Mutating a nanobody against a Methanobrevibacter protein

The target is a carboxypeptidase regulatory-like domain-containing protein from Methanobrevibacter.

Target sequence: MVKGSIIPSTPTVTRNISVSVTDGTTGIGSVDVVLEDADENQYTGKTGSAGGCTISNVPEGSYSVMASKTGYTVFTGNITVSEENTTLTITLTAE

Starting nanobody, numbered sequentially along the chain: EVQLVESGGGLVQAGGSLRLSCAASGFTSRRSYNTWYRQAPGKEREWVAAIYLSGDTDYADSVKGRFTISRDNSKNTVYLQMNSLKPEDTAVYYCNVEPFRRGGGYDNYWGQGTQVTVSS

In silico complex, binder last:
């Protein structure tokens, strides 16, 4: 064993996720958006007035998604984050 | 068999304080979207406060600055601290819990309610 050697970890590839939340037409601000992996690590964002936000430094992999705001039916879903899949588009329905 | 049990209601004089609890059992999610609603006699149920999965909070204008929602995920319990109570706060208070669900699906649960009565 070389001095100072430890079992190297595989570098984690991360992506920035572009989130858009609308009512089908108009962006919805202040929506709480959470991505959670199987280990319960959370990556969160809150939409601005135009309905968008970026969730930064999300490791590639599979996530459960929840988007919520008072007055709207909660959205649940999934995303697999990869080089080719970094956009999350959500429609919320008013209650 | 999910159960929500509200507690901590009662009779209090105007200006007083109460702390409501909403304890959840029967599901394994450690995180949830939680809300409090209230319903006064003869009125429609109205939203009071929310705590989102992220931990952010939001309040109805009528209670801002007086009420504080909080959550202890290790105990599956949500609290509503109610300060500076007014007779207009008299109502049955209900908690609603939407646990974070893997694989999607929409589900929410309501408690039975706890009475808060604020005397003038």
């Amino acid at each position: 064993m070389v001095k100072g050697s430890i079992i190297p970890s595989t570098p984690t590839v991360t992506r920035n996720i572009s989130v858009s939340v609308t009512d089908g037409t108009t962006g919805i601000g202040s929506v709480d958006v959470v991505l959670e992996d199987a280990d319960e690590n959370q990556y969160t964002g809150k939409t601005g007035s135009a309905g968008g936000c970026t969730i930064s430094n999300v490791p590639e992999g599979s996530y459960s998604v929840m988007a919520s705001k008072t007055g709207y039916t909660v959205f649940t879903g999934n995303i697999t984050v990869s080089e080719e899949n970094t956009t999350l588009t959500i429609t919320l329905t008013a209650e | 068999e999910v159960q929500l049990v509200e507690s901590g209601g009662g009779l209090v004089q105007a200006g007083g304080s109460l702390r409501l609890s909403c304890a959840a059992s029967g599901f394994t999610s450690r995180r949830s979207y939680n809300t409090w609603y209230r319903q006064a006699p003869g009125k429609e149920r109205e939203w009071v406060a929310a705590i989102y999965l992220s931990g952010d909070t939001d309040y109805a204008d009528s209670v801002k600055g007086r009420f504080t929602i909080s959550r202890d995920n290790s105990k599956n319990t949500v609290y509503l601290q109610m300060n500076s109570l007014k007779p207009e706060d008299t109502a049955v208070y209900y908690c609603n819990v939407e646990p974070f669900r893997r694989g999607g699906g929409y589900d929410n649960y309501w408690g039975q309610g706890t009475q808060v009565t604020v005397s003038s």

All structures and binding effects here come from computed models of the complex, not from measurements.

1. The starting nanobody is the template, and the first mutation changes its glycine 103 to asparagine. This CDR3 glycine only grazes the target's Ser64 and Asn78. The change is predicted to be tolerated, with no real gain, so the template stays. Asn103 finds no lasting partner, suggesting that this position contributes little.

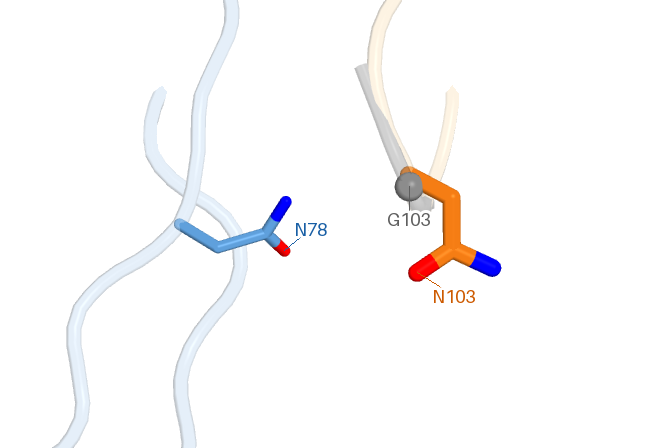
Glycine 103 to asparagine near Asn78, with the old residue gray, the new one orange and target residues blue. Only one of the repeated predictions is pictured each time, with dashes for its possible hydrogen bonds; the text goes by what most predictions agree on, which may be fewer bonds.

2. In CDR2, the variant changes tyrosine 52 to glycine. The tyrosine rests against the target's Asp32, Ser68 and Lys69 and hydrogen-bonds to the Thr70 backbone. The prediction is a large loss. No reliable binding pose emerges, probably because glycine supplies neither ring nor hydroxyl.

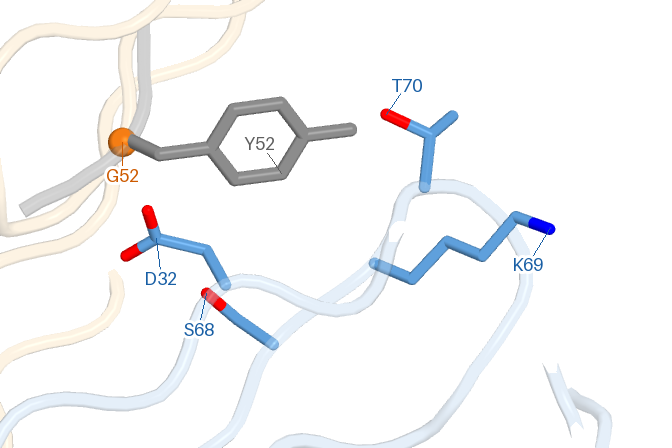
Tyrosine 52 to glycine, overlaid on the template's pose, with target Asp32, Ser68, Lys69 and Thr70.

3. Back in CDR3 comes glycine 104 to serine, where the glycine brushes the target's Thr76, Gly77 and Asn78. The predicted effect is neutral, and the template is kept. Ser104 makes no stable contact, so its hydroxyl appears to add nothing.

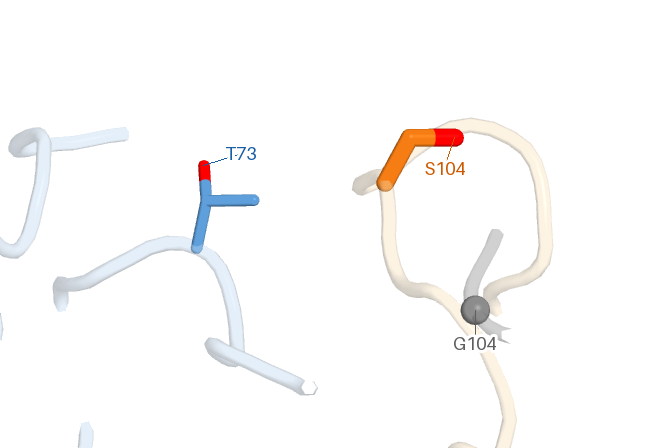
Glycine 104 to serine near target Thr73, with the old binder overlaid on the new pose.

4. This variant takes tyrosine 106 to tryptophan, replacing a CDR3 ring that lies against the target's Thr73 and Val74. It comes out behind in the prediction. Its pose is uncertain, though the larger ring may be hard to accommodate.

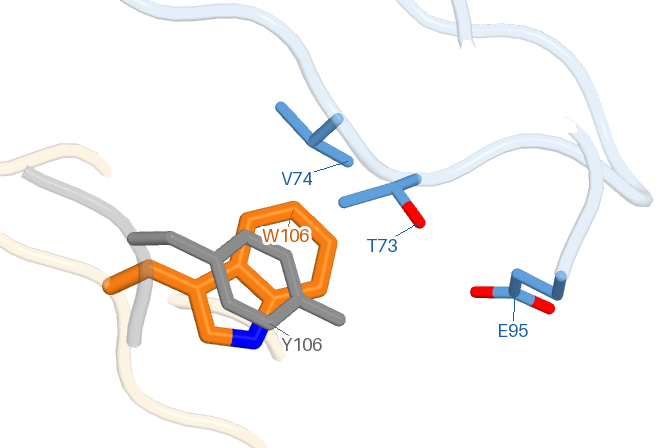
Tyrosine 106 to tryptophan, with target Thr73, Val74 and Glu95.

5. In CDR1, the mutation is tyrosine 33 to leucine. Tyr33 touches the target's Met66, Ser68 and Val74 and hydrogen-bonds to the Thr70 backbone. The swap is predicted to be damaging. The model settles on no dependable pose, perhaps because leucine is shorter and cannot make that bond.

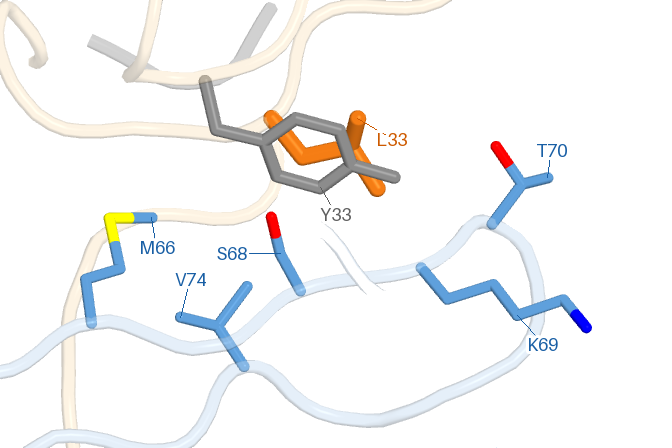
Tyrosine 33 to leucine, with target Met66, Ser68, Lys69, Thr70 and Val74.

6. Next is serine 54 to tyrosine in CDR2. The serine hydrogen-bonds to the target's Asp32 and sits against Thr44. The predicted effect is strongly negative. There is no convincing pose, and a plausible reason is that a bulky ring cannot fit where the small serine meets the target's strands.

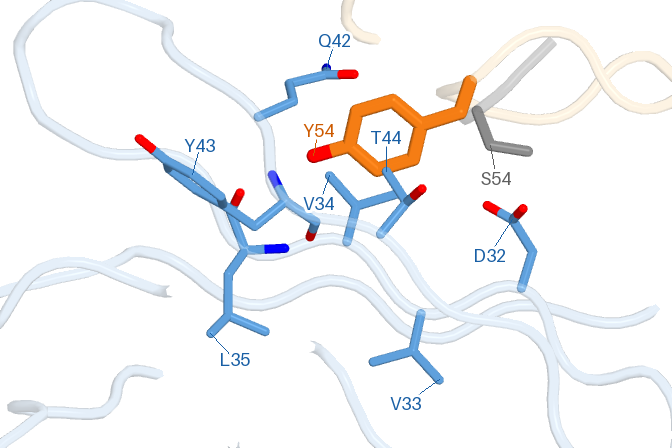
Serine 54 to tyrosine, overlaid on the template's pose, with target residues including Asp32, Val34, Gln42 and Thr44.

7. The variant changes glutamate 98 to histidine, at a CDR3 position touching the target's Val74. It comes out far ahead in the prediction and becomes the template. His98 touches the same valine, so no new partner explains the gain. A mostly uncharged ring may suit that nonpolar neighbor better than a carboxylate does, especially on an acidic target.

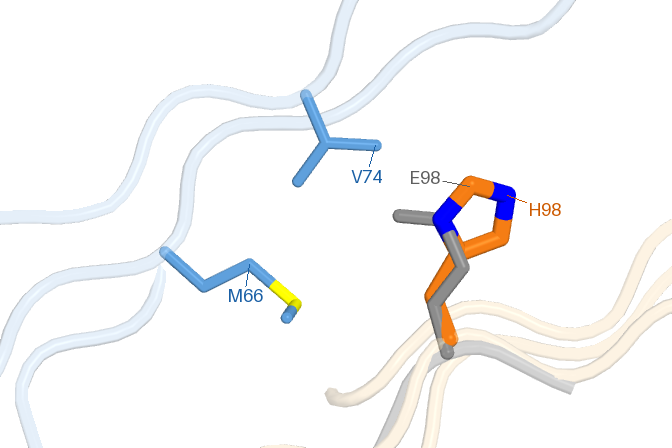
Glutamate 98 to histidine, with target Met66 and Val74.

8. With His98 in place, the mutation is again tyrosine 33 to leucine. Here the tyrosine contacts the target's Ser68 and Val74 and bonds to the Thr70 backbone. A large predicted loss follows. Leu33 hardly reaches Ser68 and Val74, and the hydrogen bond is gone, suggesting that hydrophobicity alone is not enough.

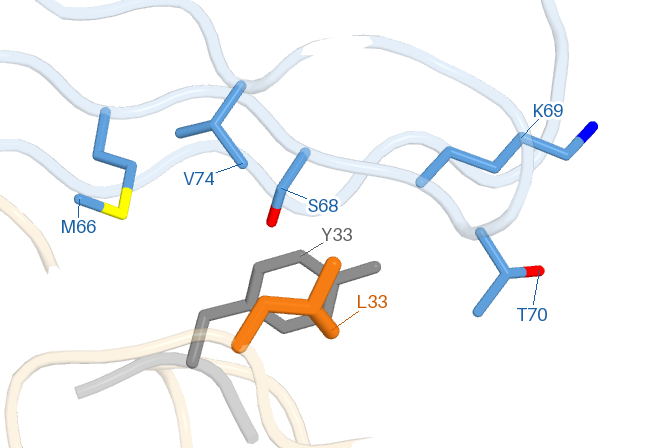
Tyrosine 33 to leucine in the His98 template, with target Met66, Ser68, Lys69, Thr70 and Val74.

9. Now comes tyrosine 52 to lysine, replacing the ring that meets the target's Asp32, Ser68, Lys69 and Thr70. This is predicted to be very damaging, and no trustworthy pose is found. Lysine could in principle pair with Asp32, but like glycine it lacks the flat ring and hydroxyl this site seems to need.

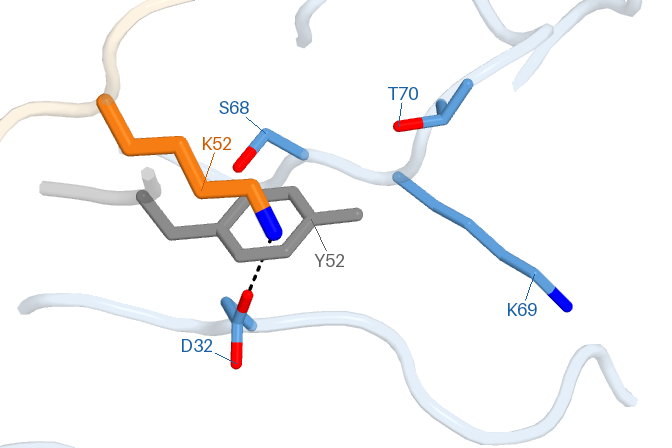
Tyrosine 52 to lysine, with target Asp32, Ser68, Lys69 and Thr70.

10. Changing tyrosine 33 to phenylalanine removes just the hydroxyl that bonds to the target's Thr70 backbone, leaving the ring that touches Ser68 and Val74. The predicted effect is negative. Phe33 still lies against Ser68, Thr70 and Val74, which points to the missing hydrogen bond as the cost.

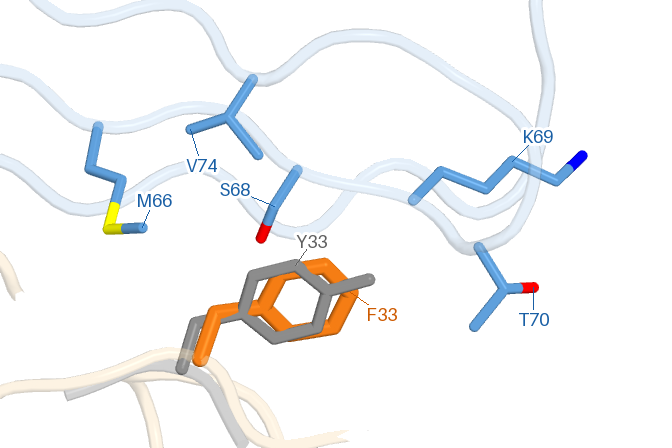
Tyrosine 33 to phenylalanine, with target Met66, Ser68, Lys69, Thr70 and Val74.

11. The next mutation is leucine 53 to threonine, where the CDR2 leucine covers the target's Val34 and Met66. The variant falls far behind in the prediction. Thr53 keeps Val34 but loses Met66, and the binder's Tyr33 and Arg102 lose hydrogen bonds to the target backbone, despite new contacts elsewhere. Threonine is probably too short and polar for this greasy patch.

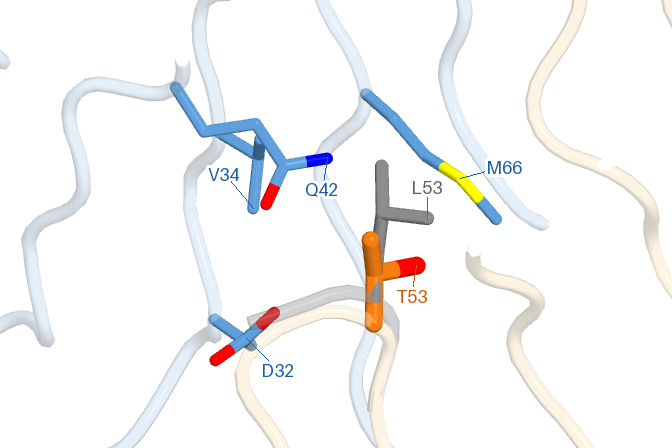
Leucine 53 to threonine, with target Asp32, Val34, Gln42 and Met66.

12. In CDR3, the variant changes proline 99 to valine. The proline has no persistent contact with the target. The result is a large predicted gain, and the template now carries Val99 alongside His98. Valine makes no lasting contact either, but the binder's Phe100 shifts from the target's Glu36 and Ser64 to Val74 and Thr76. Tyr33 also settles against Thr70, while Arg102 gives up a backbone bond to Asp37. Removing proline's constraint probably lets the loop seat Phe100 on a less polar surface.

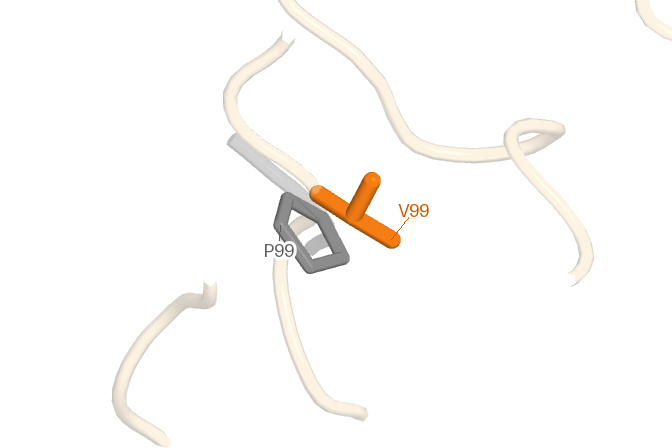
Proline 99 to valine, with no target residue close enough to draw.

13. Next door, the mutation is phenylalanine 100 to isoleucine. The ring now lies on the target's Met66, Val74 and Thr76. The prediction shows a loss. Ile100 keeps those partners, but the binder's Leu53 loses touch with Val34. The smaller side chain may fill the patch less completely.

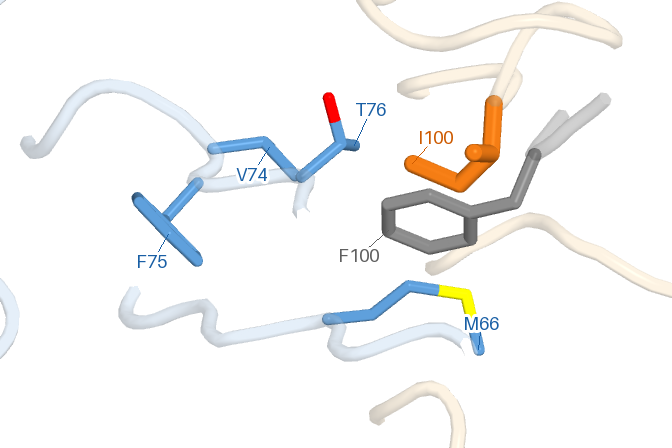
Phenylalanine 100 to isoleucine, with target Met66, Val74, Phe75 and Thr76.

14. This variant takes tyrosine 33 to threonine. In the current template, Tyr33 rests on the target's Ser68, Thr70 and Val74 and bonds to the Thr70 backbone. The change is predicted to be damaging. Thr33 hydrogen-bonds to Ser68 instead, and the binder's Asp58 gains a salt bridge to Lys69, but these apparently cannot replace the ring and its reach.

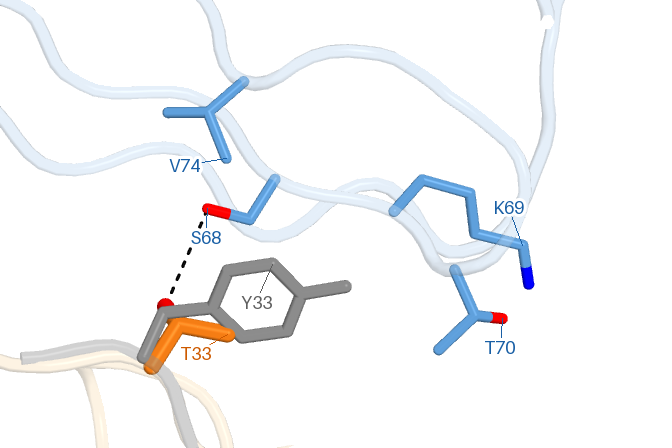
Tyrosine 33 to threonine, with target Ser68, Lys69, Thr70 and Val74.

15. The mutation tyrosine 33 to leucine is tried on this template too, replacing the same contacts with the target's Ser68, Thr70 and Val74. It comes out far behind in the prediction. Leucine again only skims Ser68 and Val74, so the changes in CDR3 do not seem to make the tyrosine dispensable.

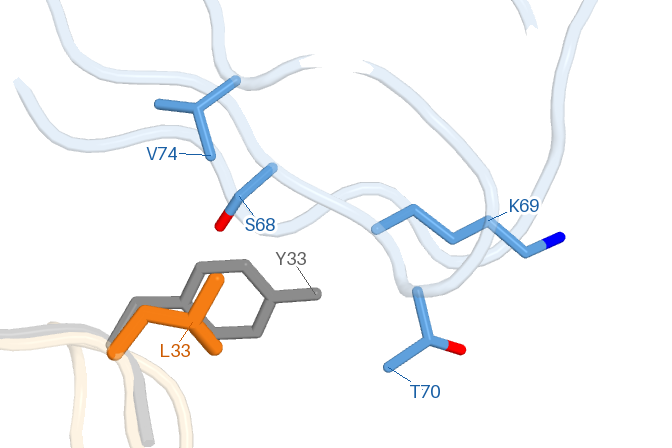
Tyrosine 33 to leucine in the His98 and Val99 template, with target Ser68, Lys69, Thr70 and Val74.

16. In CDR3 comes arginine 102 to lysine. The arginine here forms a salt bridge with the target's Glu40. The swap is predicted to be tolerated, about level with the template, which stays. Lys102 keeps the bridge and adds a hydrogen bond to the Ala38 backbone, suggesting that either positive side chain serves.

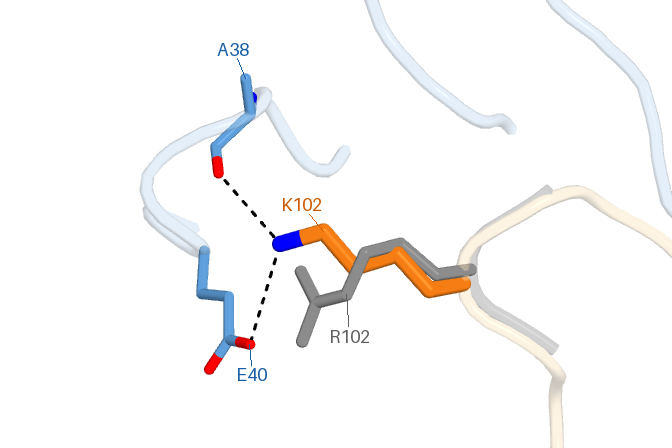
Arginine 102 to lysine, with target Ala38 and Glu40.

17. The variant changes tyrosine 106 to arginine, where the tyrosine leans on the target's Val74. The predicted effect is strongly negative. Arg106 keeps that contact and forms a salt bridge with Glu95, but the binder's Tyr33 loses both its packing and its hydrogen bond at Thr70. The new charge pair may pull the binder out of its preferred position.

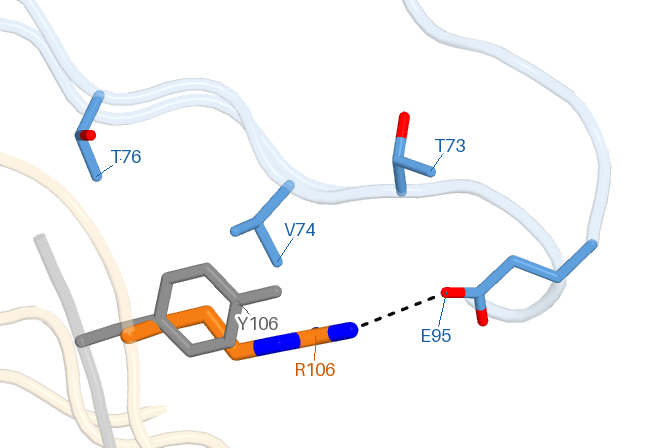
Tyrosine 106 to arginine, with target Thr73, Val74, Thr76 and Glu95.

18. Here the mutation is tyrosine 33 to lysine, replacing the ring that spans the target's Ser68, Thr70 and Val74 and bonds to the Thr70 backbone. The outcome is a predicted loss. Lys33 touches Ser68 and Thr70 and hydrogen-bonds to the latter, but misses Val74. The site appears to want ring packing and a hydrogen bond together.

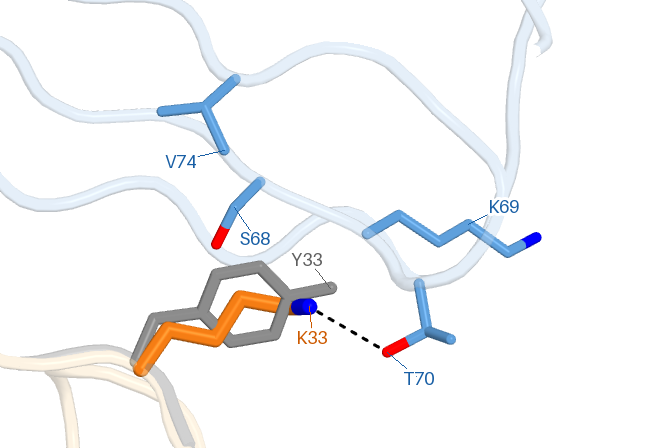
Tyrosine 33 to lysine, with target Ser68, Lys69, Thr70 and Val74.

The best design carries two mutations, glutamate 98 to histidine and proline 99 to valine. It comes out far ahead of the start in the prediction, with a confidently modelled interface.

Final sequence: EVQLVESGGGLVQAGGSLRLSCAASGFTSRRSYNTWYRQAPGKEREWVAAIYLSGDTDYADSVKGRFTISRDNSKNTVYLQMNSLKPEDTAVYYCNVHVFRRGGGYDNYWGQGTQVTVSS

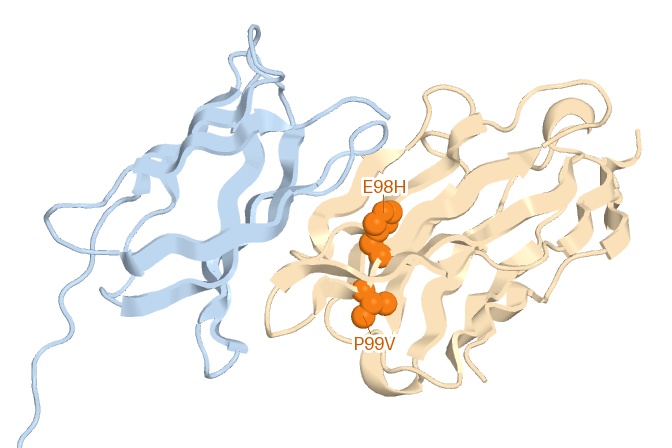
The final complex, with the target pale blue, the binder pale orange and the changed side chains as orange spheres.

Against this target, the predictions favor tyrosines at binder positions 33 and 52, each packing by the target's Ser68 and hydrogen-bonding to the Thr70 backbone. They favor sizeable nonpolar side chains over the target's Val34, Met66 and Val74, supplied by Leu53 and Phe100, with Tyr106 also against Val74. Histidine is preferred to glutamate at 98, and valine to proline at 99, the latter probably through loop shape.

Around that core, the models favor a small serine at binder position 54 beside the target's Asp32, and accept arginine or lysine at 102 facing Glu40. The binder's Arg30, Arg31 and Asp56 pair with the target's Glu40, Glu36 and Lys46, though these were never varied. The predictions argue against replacing the interface tyrosines, shrinking Leu53 or Phe100, adding bulk at 54, or gaining a salt bridge at the expense of the Thr70 contacts.